# An antibody Fv against the endoribonuclease YbeY

The target, YbeY from Acidobacteriota: MIREAREIDFIWEAEEAEPPDSRVHEFVNDLFDRLNLDGAELSILVTRDDHMRELNATYRGKDRTTDVLSFPGGGPLPDGSHHLGDVVISHDQLVRQAAELGQSVARELRFLILHGVLHLLGHDHETDDGEMMALQSSLKRELATYFF

The starting Fv, heavy and light chains: VH: QVQLQQSDAELVKPGASVKISCKASGYTFTDYAIHWAKQKPEQGLEWIGYIKPSDGATKYNEKFKGKATLTADKSSSTAYMQLNSLTSEDSAVYFCKRTKQAHWGQGTTLTVSS VL: DIQMTQSPASLSVSVGETVTITCRASENVVDFLAWYQQKQGKSPQLLVYAADYLADGVPSRFSGSGSGTQYSLKINSLQSEDFGSYYCQHSLGGTYTFGGGTRLEIK

Computed backbone of the complex, before any changes:
Amino acid sequence: MIREAREIDFIWEAEEAEPPDSRVHEFVNDLFDRLNLDGAELSILVTRDDHMRELNATYRGKDRTTDVLSFPGGGPLPDGSHHLGDVVISHDQLVRQAAELGQSVARELRFLILHGVLHLLGHDHETDDGEMMALQSSLKRELATYFF
Amino acid sequence: QVQLQQSDAELVKPGASVKISCKASGYTFTDYAIHWAKQKPEQGLEWIGYIKPSDGATKYNEKFKGKATLTADKSSSTAYMQLNSLTSEDSAVYFCKRTKQAHWGQGTTLTVSS
Amino acid sequence: DIQMTQSPASLSVSVGETVTITCRASENVVDFLAWYQQKQGKSPQLLVYAADYLADGVPSRFSGSGSGTQYSLKINSLQSEDFGSYYCQHSLGGTYTFGGGTRLEIK
């Protein structure tokens, strides 16, 4: 029932590459279960560096690419669901970071999604007392099958 | 040693504005956000908002939008909160706080009286 | 907005006792909950963040617990320096809301 109220969209726009076997829907549902997010809407877009640079310039005022952007939704809706928003990931940065870390692309993708979801919940490790990083580390351990 | 030194108590008339300062020392000012809170004797603590001194980004409690304006001066390592259109409801102690370890200023008492 | 209900409002106890203070959120705050201590005439001090992480320098007799909408602060073997007021605060959505406070007094 609770999972039936969830809307998790995963869109892969890196046309020249095959999407990995990423287990994104399985992972996000387990993440939401751990966070007690009963009804939630999340959109995940994997796109190219040039589109990411355009988005970053338009919405953050920074003329450069980045690895992840988060665009908050409206928050809790009248029907009790959570409109988390959008997590946008640069495919080019994802591949480079996975290689630098010795990680599969699928594992790095799931990490960037975790990070983006925490930002959509309003966390910013620059403005908090450490709770974002504490929760991120805890969630990686609790959901270890997705990261190790 | 991290320290946040706030400006002295203020006695002001209704309708005026006041600017409370929070001078930081003992750390790199631009590395940490500054939060502001209000405390009335009978009502506990209320969060006002924060500022990121690195780029000036702010976020406000909806209740304080239009009432409070947060700024920061990197060159003097000082955060400021301006309160506008003061009424007796604005009489309180105001605190600044740095993130990480939650270092707090000593508080600034504001009294709005005719 | 998420409302925070803190109980009890006040509590009279002796040194050496164990106390539990509770905080209920009107909505799931997803472990984004902190506890502060404030002694008379002083600034607040952070005790716990992210529901159960102890801030640096805080004695191990303090502990936080809970999830979802229900959170608790426990003080084991209360010391004379622990008297004062305690506040919970959620930080979900990048907004910050304090509970109404609990005054802890010497019996």

The site has two parts. Target helices present Leu35, Leu121, Ala134 and Leu135, together with Arg34 and Glu131, mostly to the light chain. Between Leu121 and Glu131 runs an acidic loop, carrying Asp124, Glu126, Thr127, Asp128 and Asp129, which faces mainly the heavy chain.

All structures and effects on binding described here come from computed models of the complex, and none is measured. Numbering is sequential along each chain. Each candidate is built on the running best and compared with it.

## The light chain against the helices

The first candidate carries light V30E, replacing a CDR-L1 valine that rests against target Leu35 and Leu121. Predicted affinity decreases sharply, and the complex cannot be modelled reliably. The likely cause is that a carboxylate set against leucines loses its water and finds no partner in return.

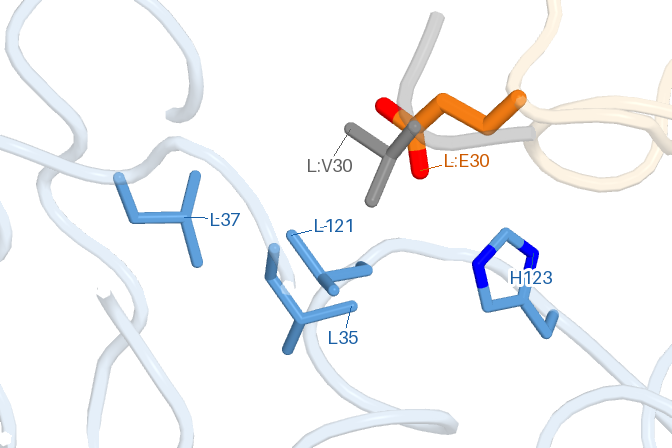
Light V30E near target Leu35 and Leu121, with the old side chain gray, the new one orange and target residues blue. Here and below, any dashes link polar atoms that lie close in one sampled model; the description keeps to bonds found in a majority of the models.

Next, light F32E and A50L come together. Light Phe32 lies across target Leu121, Glu131 and Leu135, and light Ala50 also touches Glu131. The pair ranks far lower, with no dependable binding geometry. Trading a ring for an acid beside Glu131 could be enough, but the leucine may also crowd that spot, and the effects cannot be separated.

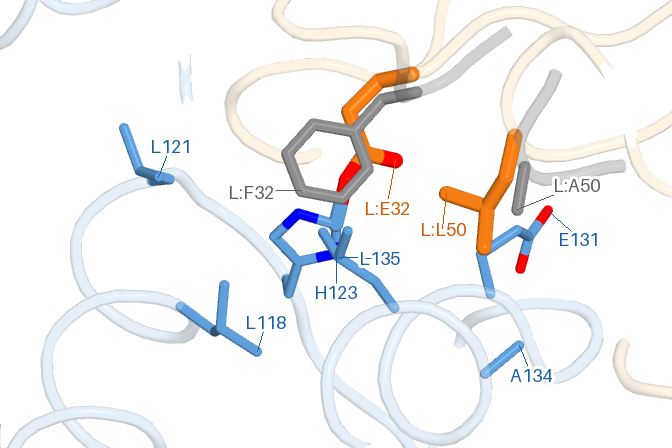
Light F32E and A50L near target Leu121, Glu131 and Leu135.

## CDR-H3, CDR-L3 and the acidic loop

Heavy K97L replaces the CDR-H3 lysine that forms a salt bridge with target Asp129. This is predicted to be severely damaging, and the Fv finds no convincing placement. Leucine offers neither charge nor hydrogen bonds, so the aspartate probably goes uncompensated between the two chains.

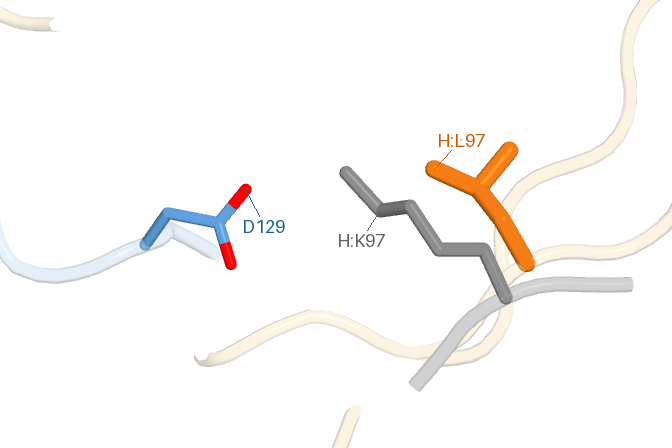
Heavy K97L beside target Asp129.

In CDR-L3, light G93D adds a side chain to a glycine whose backbone hydrogen-bonds to that of target Leu121. The candidate ranks lower. The backbone bond survives and light Tyr96 gains contact with target Thr127, but light Asp31 loses its salt bridge to Arg34. Perhaps a side chain here shifts the fit, though the contacts give no clear cause.

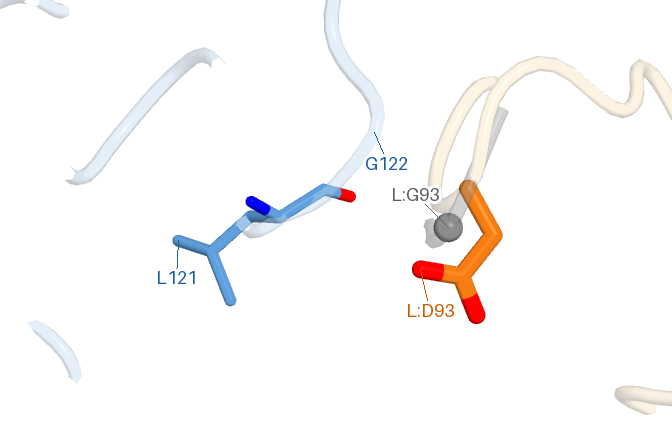
Light G93D beside target Leu121 and Gly122.

Heavy K100N shortens a lysine that makes a salt bridge with target Asp128, bonds to the backbone of His125 and Asp128, and lies against Asp129. It is expected to hurt. Asn100 still holds Asp128 and Asp129 through its main chain, and its neighbours add hydrogen bonds, but the salt bridge and the link to His125 are gone. A long, positive side chain seems better suited to so acidic a loop.

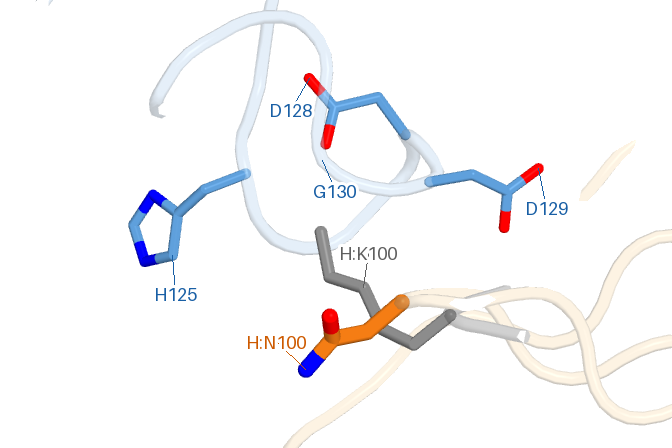
Heavy K100N with target His125, Asp128 and Asp129.

Heavy T99N, light S91W and light G94R form the next candidate. Heavy Thr99 sits against target Thr127 and Asp128, light Ser91 hydrogen-bonds to Glu131, and light Gly94 only grazes Leu121 and Gly122. Predicted affinity decreases steeply, and the models give no trustworthy complex. Large side chains replacing serine and glycine suggest crowding, although no single substitution can be blamed.

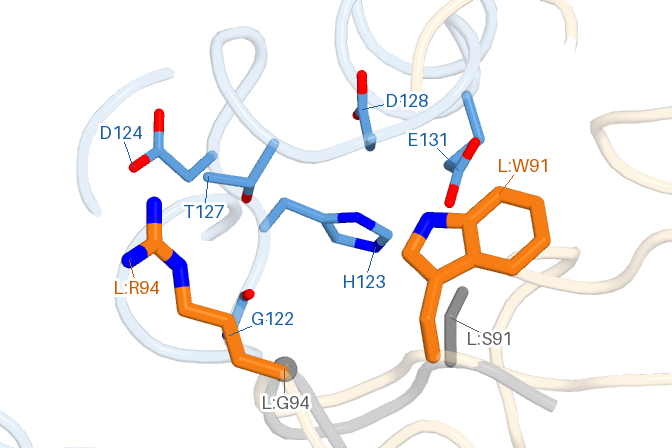
Light G94R and S91W, laid onto the earlier design's pose, near target Gly122, His123 and Glu131.

Heavy T99S removes a methyl group from that same threonine, while light Y53H replaces a CDR-L2 tyrosine that touches target Ala134 and bonds to its backbone. Together they are expected to help, and both enter the running best. Heavy Ser99 stays against Thr127 and hydrogen-bonds to the Glu126 backbone; light His53 keeps Ala134 and bonds to Ser138. Light Tyr96 also gains a bond to Thr127, while heavy Lys100 gives up its Asp128 salt bridge and His125 bond. The smaller residues may place their polar groups better, but the credit is shared.

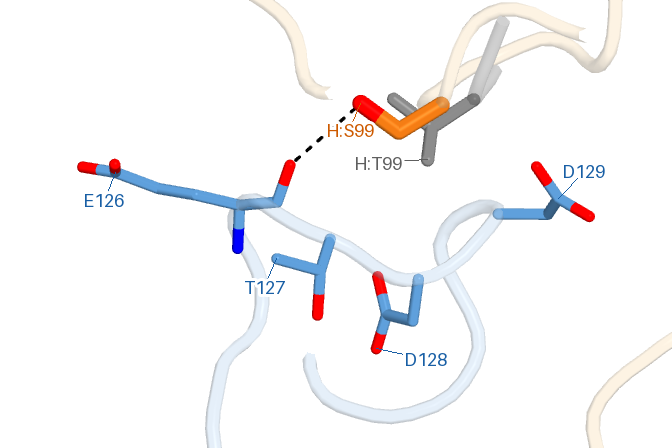
Heavy T99S with target Glu126, Thr127 and Asp128.

## The light chain's aromatic positions

Light H53S and Y96L remove two rings: the histidine at target Ala134 and Ser138, and the tyrosine that hydrogen-bonds to Thr127. The result ranks lower. Light Ser53 hardly reaches Ala134, light Leu96 makes no consistent contact, and light Val30 slips off Leu121. Both replacements are probably too short, and leucine has no polar group to offer.

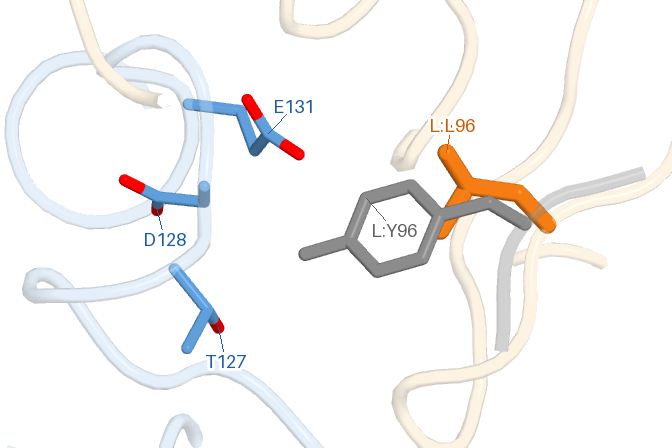
Light Y96L near target Thr127, Asp128 and Glu131.

Light F32L is paired with light G93K. In the running best, the phenylalanine covers target Leu121, Gly122, Glu131 and Leu135, and the glycine keeps its backbone bond to Leu121. The combination is predicted to be damaging. Light Lys93 preserves that bond, but light Leu32 touches only His123 and Glu131, and light His53 loses Ser138. A broad ring may be needed to span the target leucines, though the lysine could contribute to the loss.

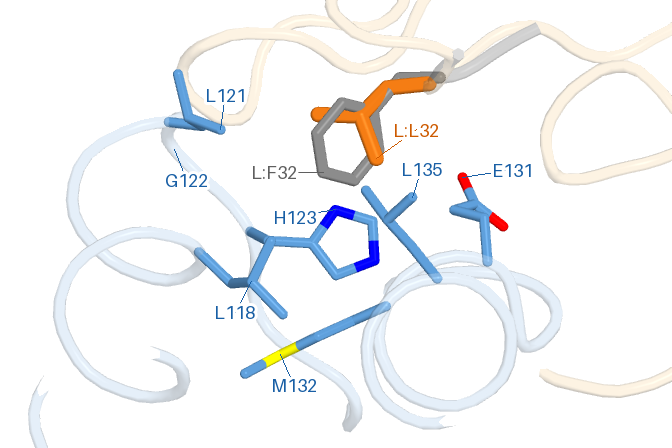
Light F32L among target Leu121, His123, Glu131 and Leu135.

Another candidate combines light F32D, G94L and Y96R. These replace the ring over the target leucines, a glycine that brushes Gly122 and His123, and the tyrosine bonded to Thr127. It ranks much lower and has no reliable docked arrangement. An acid in place of light Phe32 is again a suspect, but this result says little about any one position.

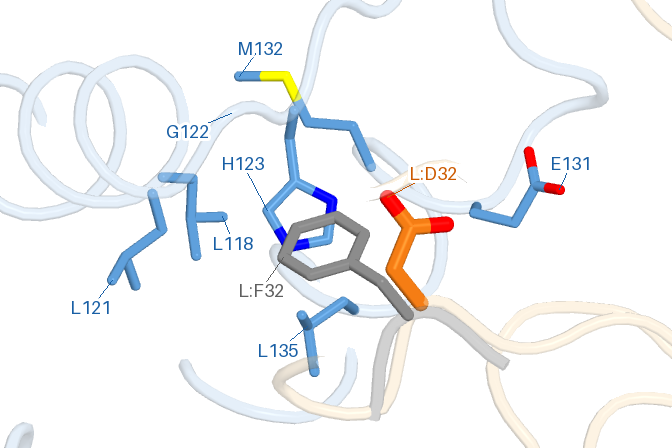
Light F32D among target Leu121, Glu131 and Leu135.

## Around target Asp129 and Thr127

Heavy K97N puts a neutral, polar residue in place of the lysine paired with target Asp129. It is expected to hurt badly. Asn97 has no lasting contact with the target, and a new backbone bond between heavy Ala33 and Glu126 does not compensate. Since both leucine and asparagine cost so much, the position appears to need lysine's reach and charge.

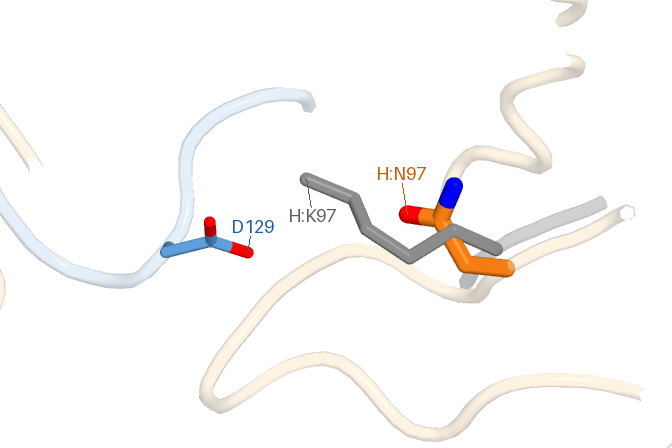
Heavy K97N beside target Asp129.

Heavy Y50L and light Y96I exchange the tyrosines flanking target Thr127 for aliphatic residues, and light A50L enlarges the alanine against Glu131. Predicted affinity decreases drastically, leaving no credible model of the complex. Thr127 may lose its surroundings, or light Leu50 may not fit; both candidates with that leucine rank far lower, but it is never tested alone.

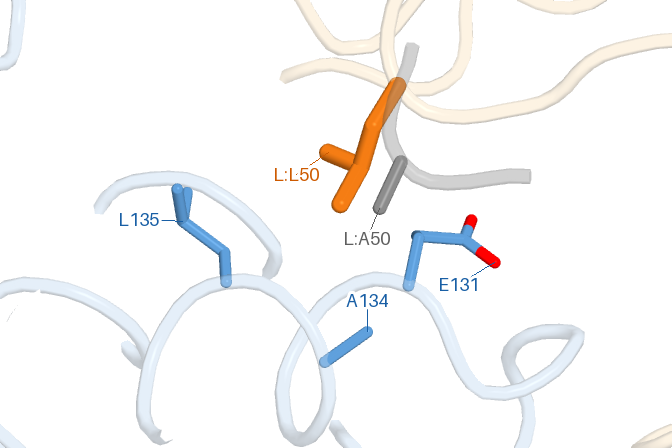
Light A50L near target Glu131, Ala134 and Leu135.

Heavy Q101P alters a CDR-H3 glutamine that only skims target Asp129. The substitution is predicted to be advantageous and joins the running best. Pro101 itself has no regular contact with the target. Elsewhere, light Leu92 gains target Pro76, while heavy Lys100 leaves Glu126 and light Asn28 loses its bond to the Leu35 backbone. These shifts do not explain the gain; proline may instead stiffen CDR-H3 in a useful shape.

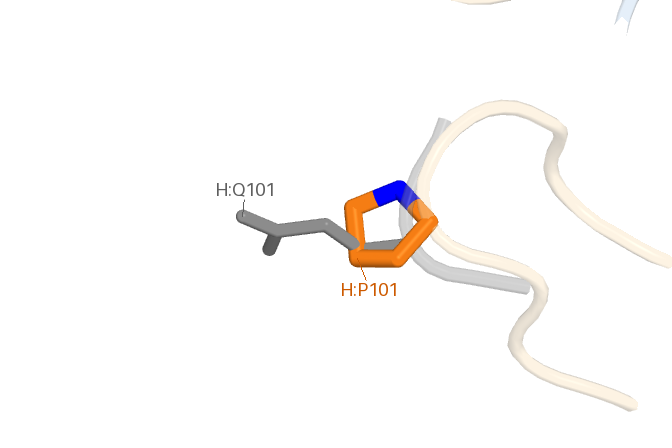
Heavy Q101P, with no target residue close enough to be drawn.

Heavy S99T restores the original threonine, alongside light D31A and L92Q. The serine contacts target Glu126 and Thr127, the aspartate rests on Leu135, and the leucine touches Pro76 and Leu121. This candidate ranks lower. Heavy Thr99 moves to Asp128 and Asp129, light Ala31 scarcely meets Leu135, and light Gln92 trades its packing for a hydrogen bond to His123. Heavy Lys52 also loses its salt bridge to Asp124. A shifted loop and reduced hydrophobic cover are both plausible causes.

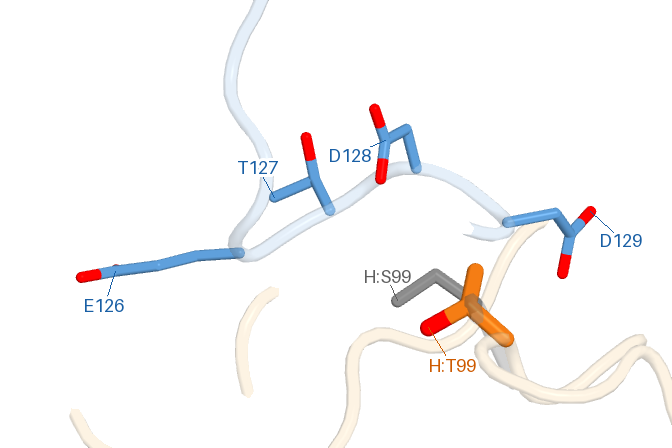
Heavy S99T with target Glu126, Thr127, Asp128 and Asp129.

## CDR-L1 and CDR-L3

Light D31P and G94R replace the aspartate against target Leu135 and a glycine that now makes a backbone bond with Gly122. The pair is predicted to be heavily damaging, and the binding geometry becomes uncertain. Proline could distort CDR-L1. Every candidate that enlarges light Gly94 also ranks far lower, suggesting little room there, although other substitutions always accompany that change.

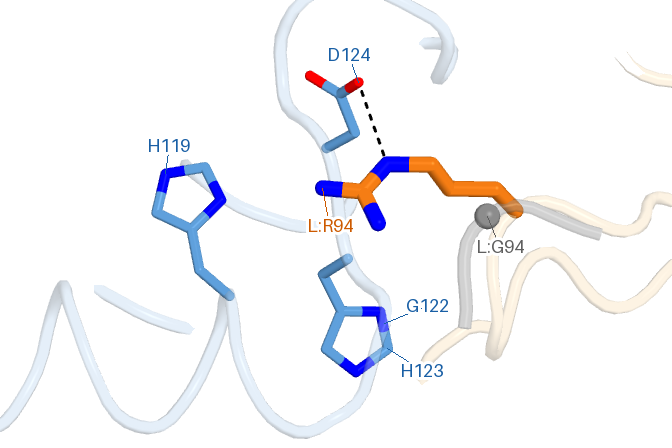
Light G94R near target Gly122, His123 and Asp124.

Light D31G, L92W and Y96R act on the aspartate at target Leu135, the leucine at Pro76 and Leu121, and the tyrosine that bonds to and lies against Thr127 and Asp128. Predicted affinity increases, and all three enter the running best. Light Trp92 spreads over Leu35, Leu121 and His123, light Arg96 forms a salt bridge with Glu131, and light Gly31 keeps only a faint contact with Leu135. Heavy Lys59 gains a bond to the Gly122 backbone.

Wider hydrophobic cover and a new charge pair probably account for the gain, though neither is isolated. Y96R also appeared in a much lower-ranking candidate with F32D and G94L, so any benefit evidently depends on its neighbours.

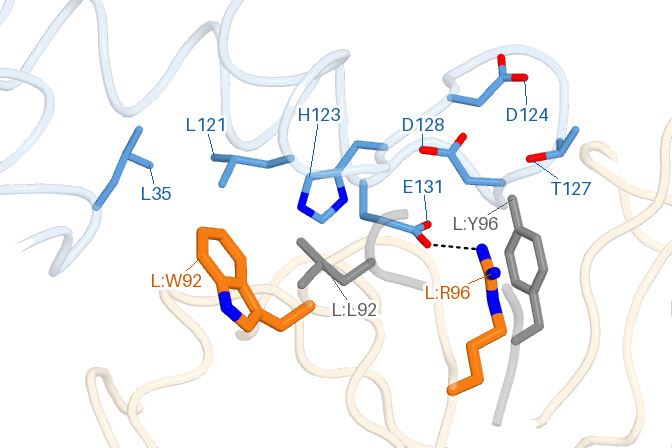
Light Y96R and L92W with target Leu35, Leu121, His123 and Glu131.

## The assembled interface

That candidate is the best overall. It ranks far higher than the start, has a confidently modelled interface, and carries heavy T99S and Q101P with light D31G, Y53H, L92W and Y96R.

Its sequence: VH: QVQLQQSDAELVKPGASVKISCKASGYTFTDYAIHWAKQKPEQGLEWIGYIKPSDGATKYNEKFKGKATLTADKSSSTAYMQLNSLTSEDSAVYFCKRSKPAHWGQGTTLTVSS VL: DIQMTQSPASLSVSVGETVTITCRASENVVGFLAWYQQKQGKSPQLLVYAADHLADGVPSRFSGSGSGTQYSLKINSLQSEDFGSYYCQHSWGGTRTFGGGTRLEIK

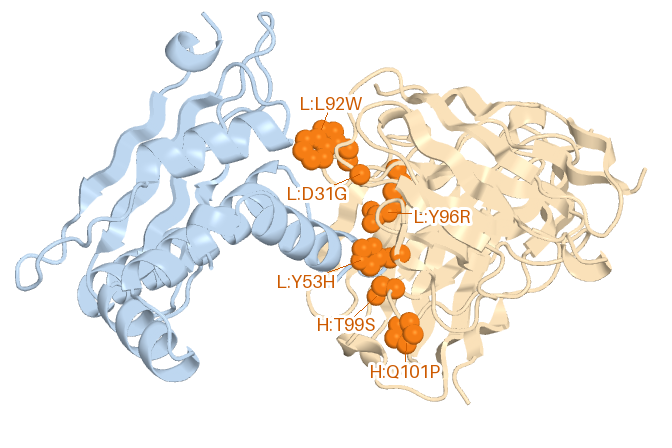
The whole final complex, with the target pale blue, the binder pale orange and side chains that differ from the start as orange spheres.

## What YbeY wants from a binder

The predictions favor positive charge toward the acidic loop. Heavy Lys97 against target Asp129 is the clearest case, and heavy position 100 also prefers lysine to asparagine. In the best design, heavy Lys52 pairs with Asp124 and Glu126, and light Arg96 with Glu131. Target Thr127 is held by heavy Ala33, His35, Tyr50 and a small Ser99, while proline at heavy 101 seems to help indirectly.

Over target Leu35, Leu121, His123 and Leu135, the models favor hydrophobic cover: valine at light 30 and broad rings at light 32 and 92. Histidine at light 53 maintains contact with Ala134.

They disfavor acids at light 30 and 32 and neutral replacements for heavy Lys97. Light Ala50, Ser91, Gly93 and Gly94 appear best left small, though among these only Gly93 is tested on its own.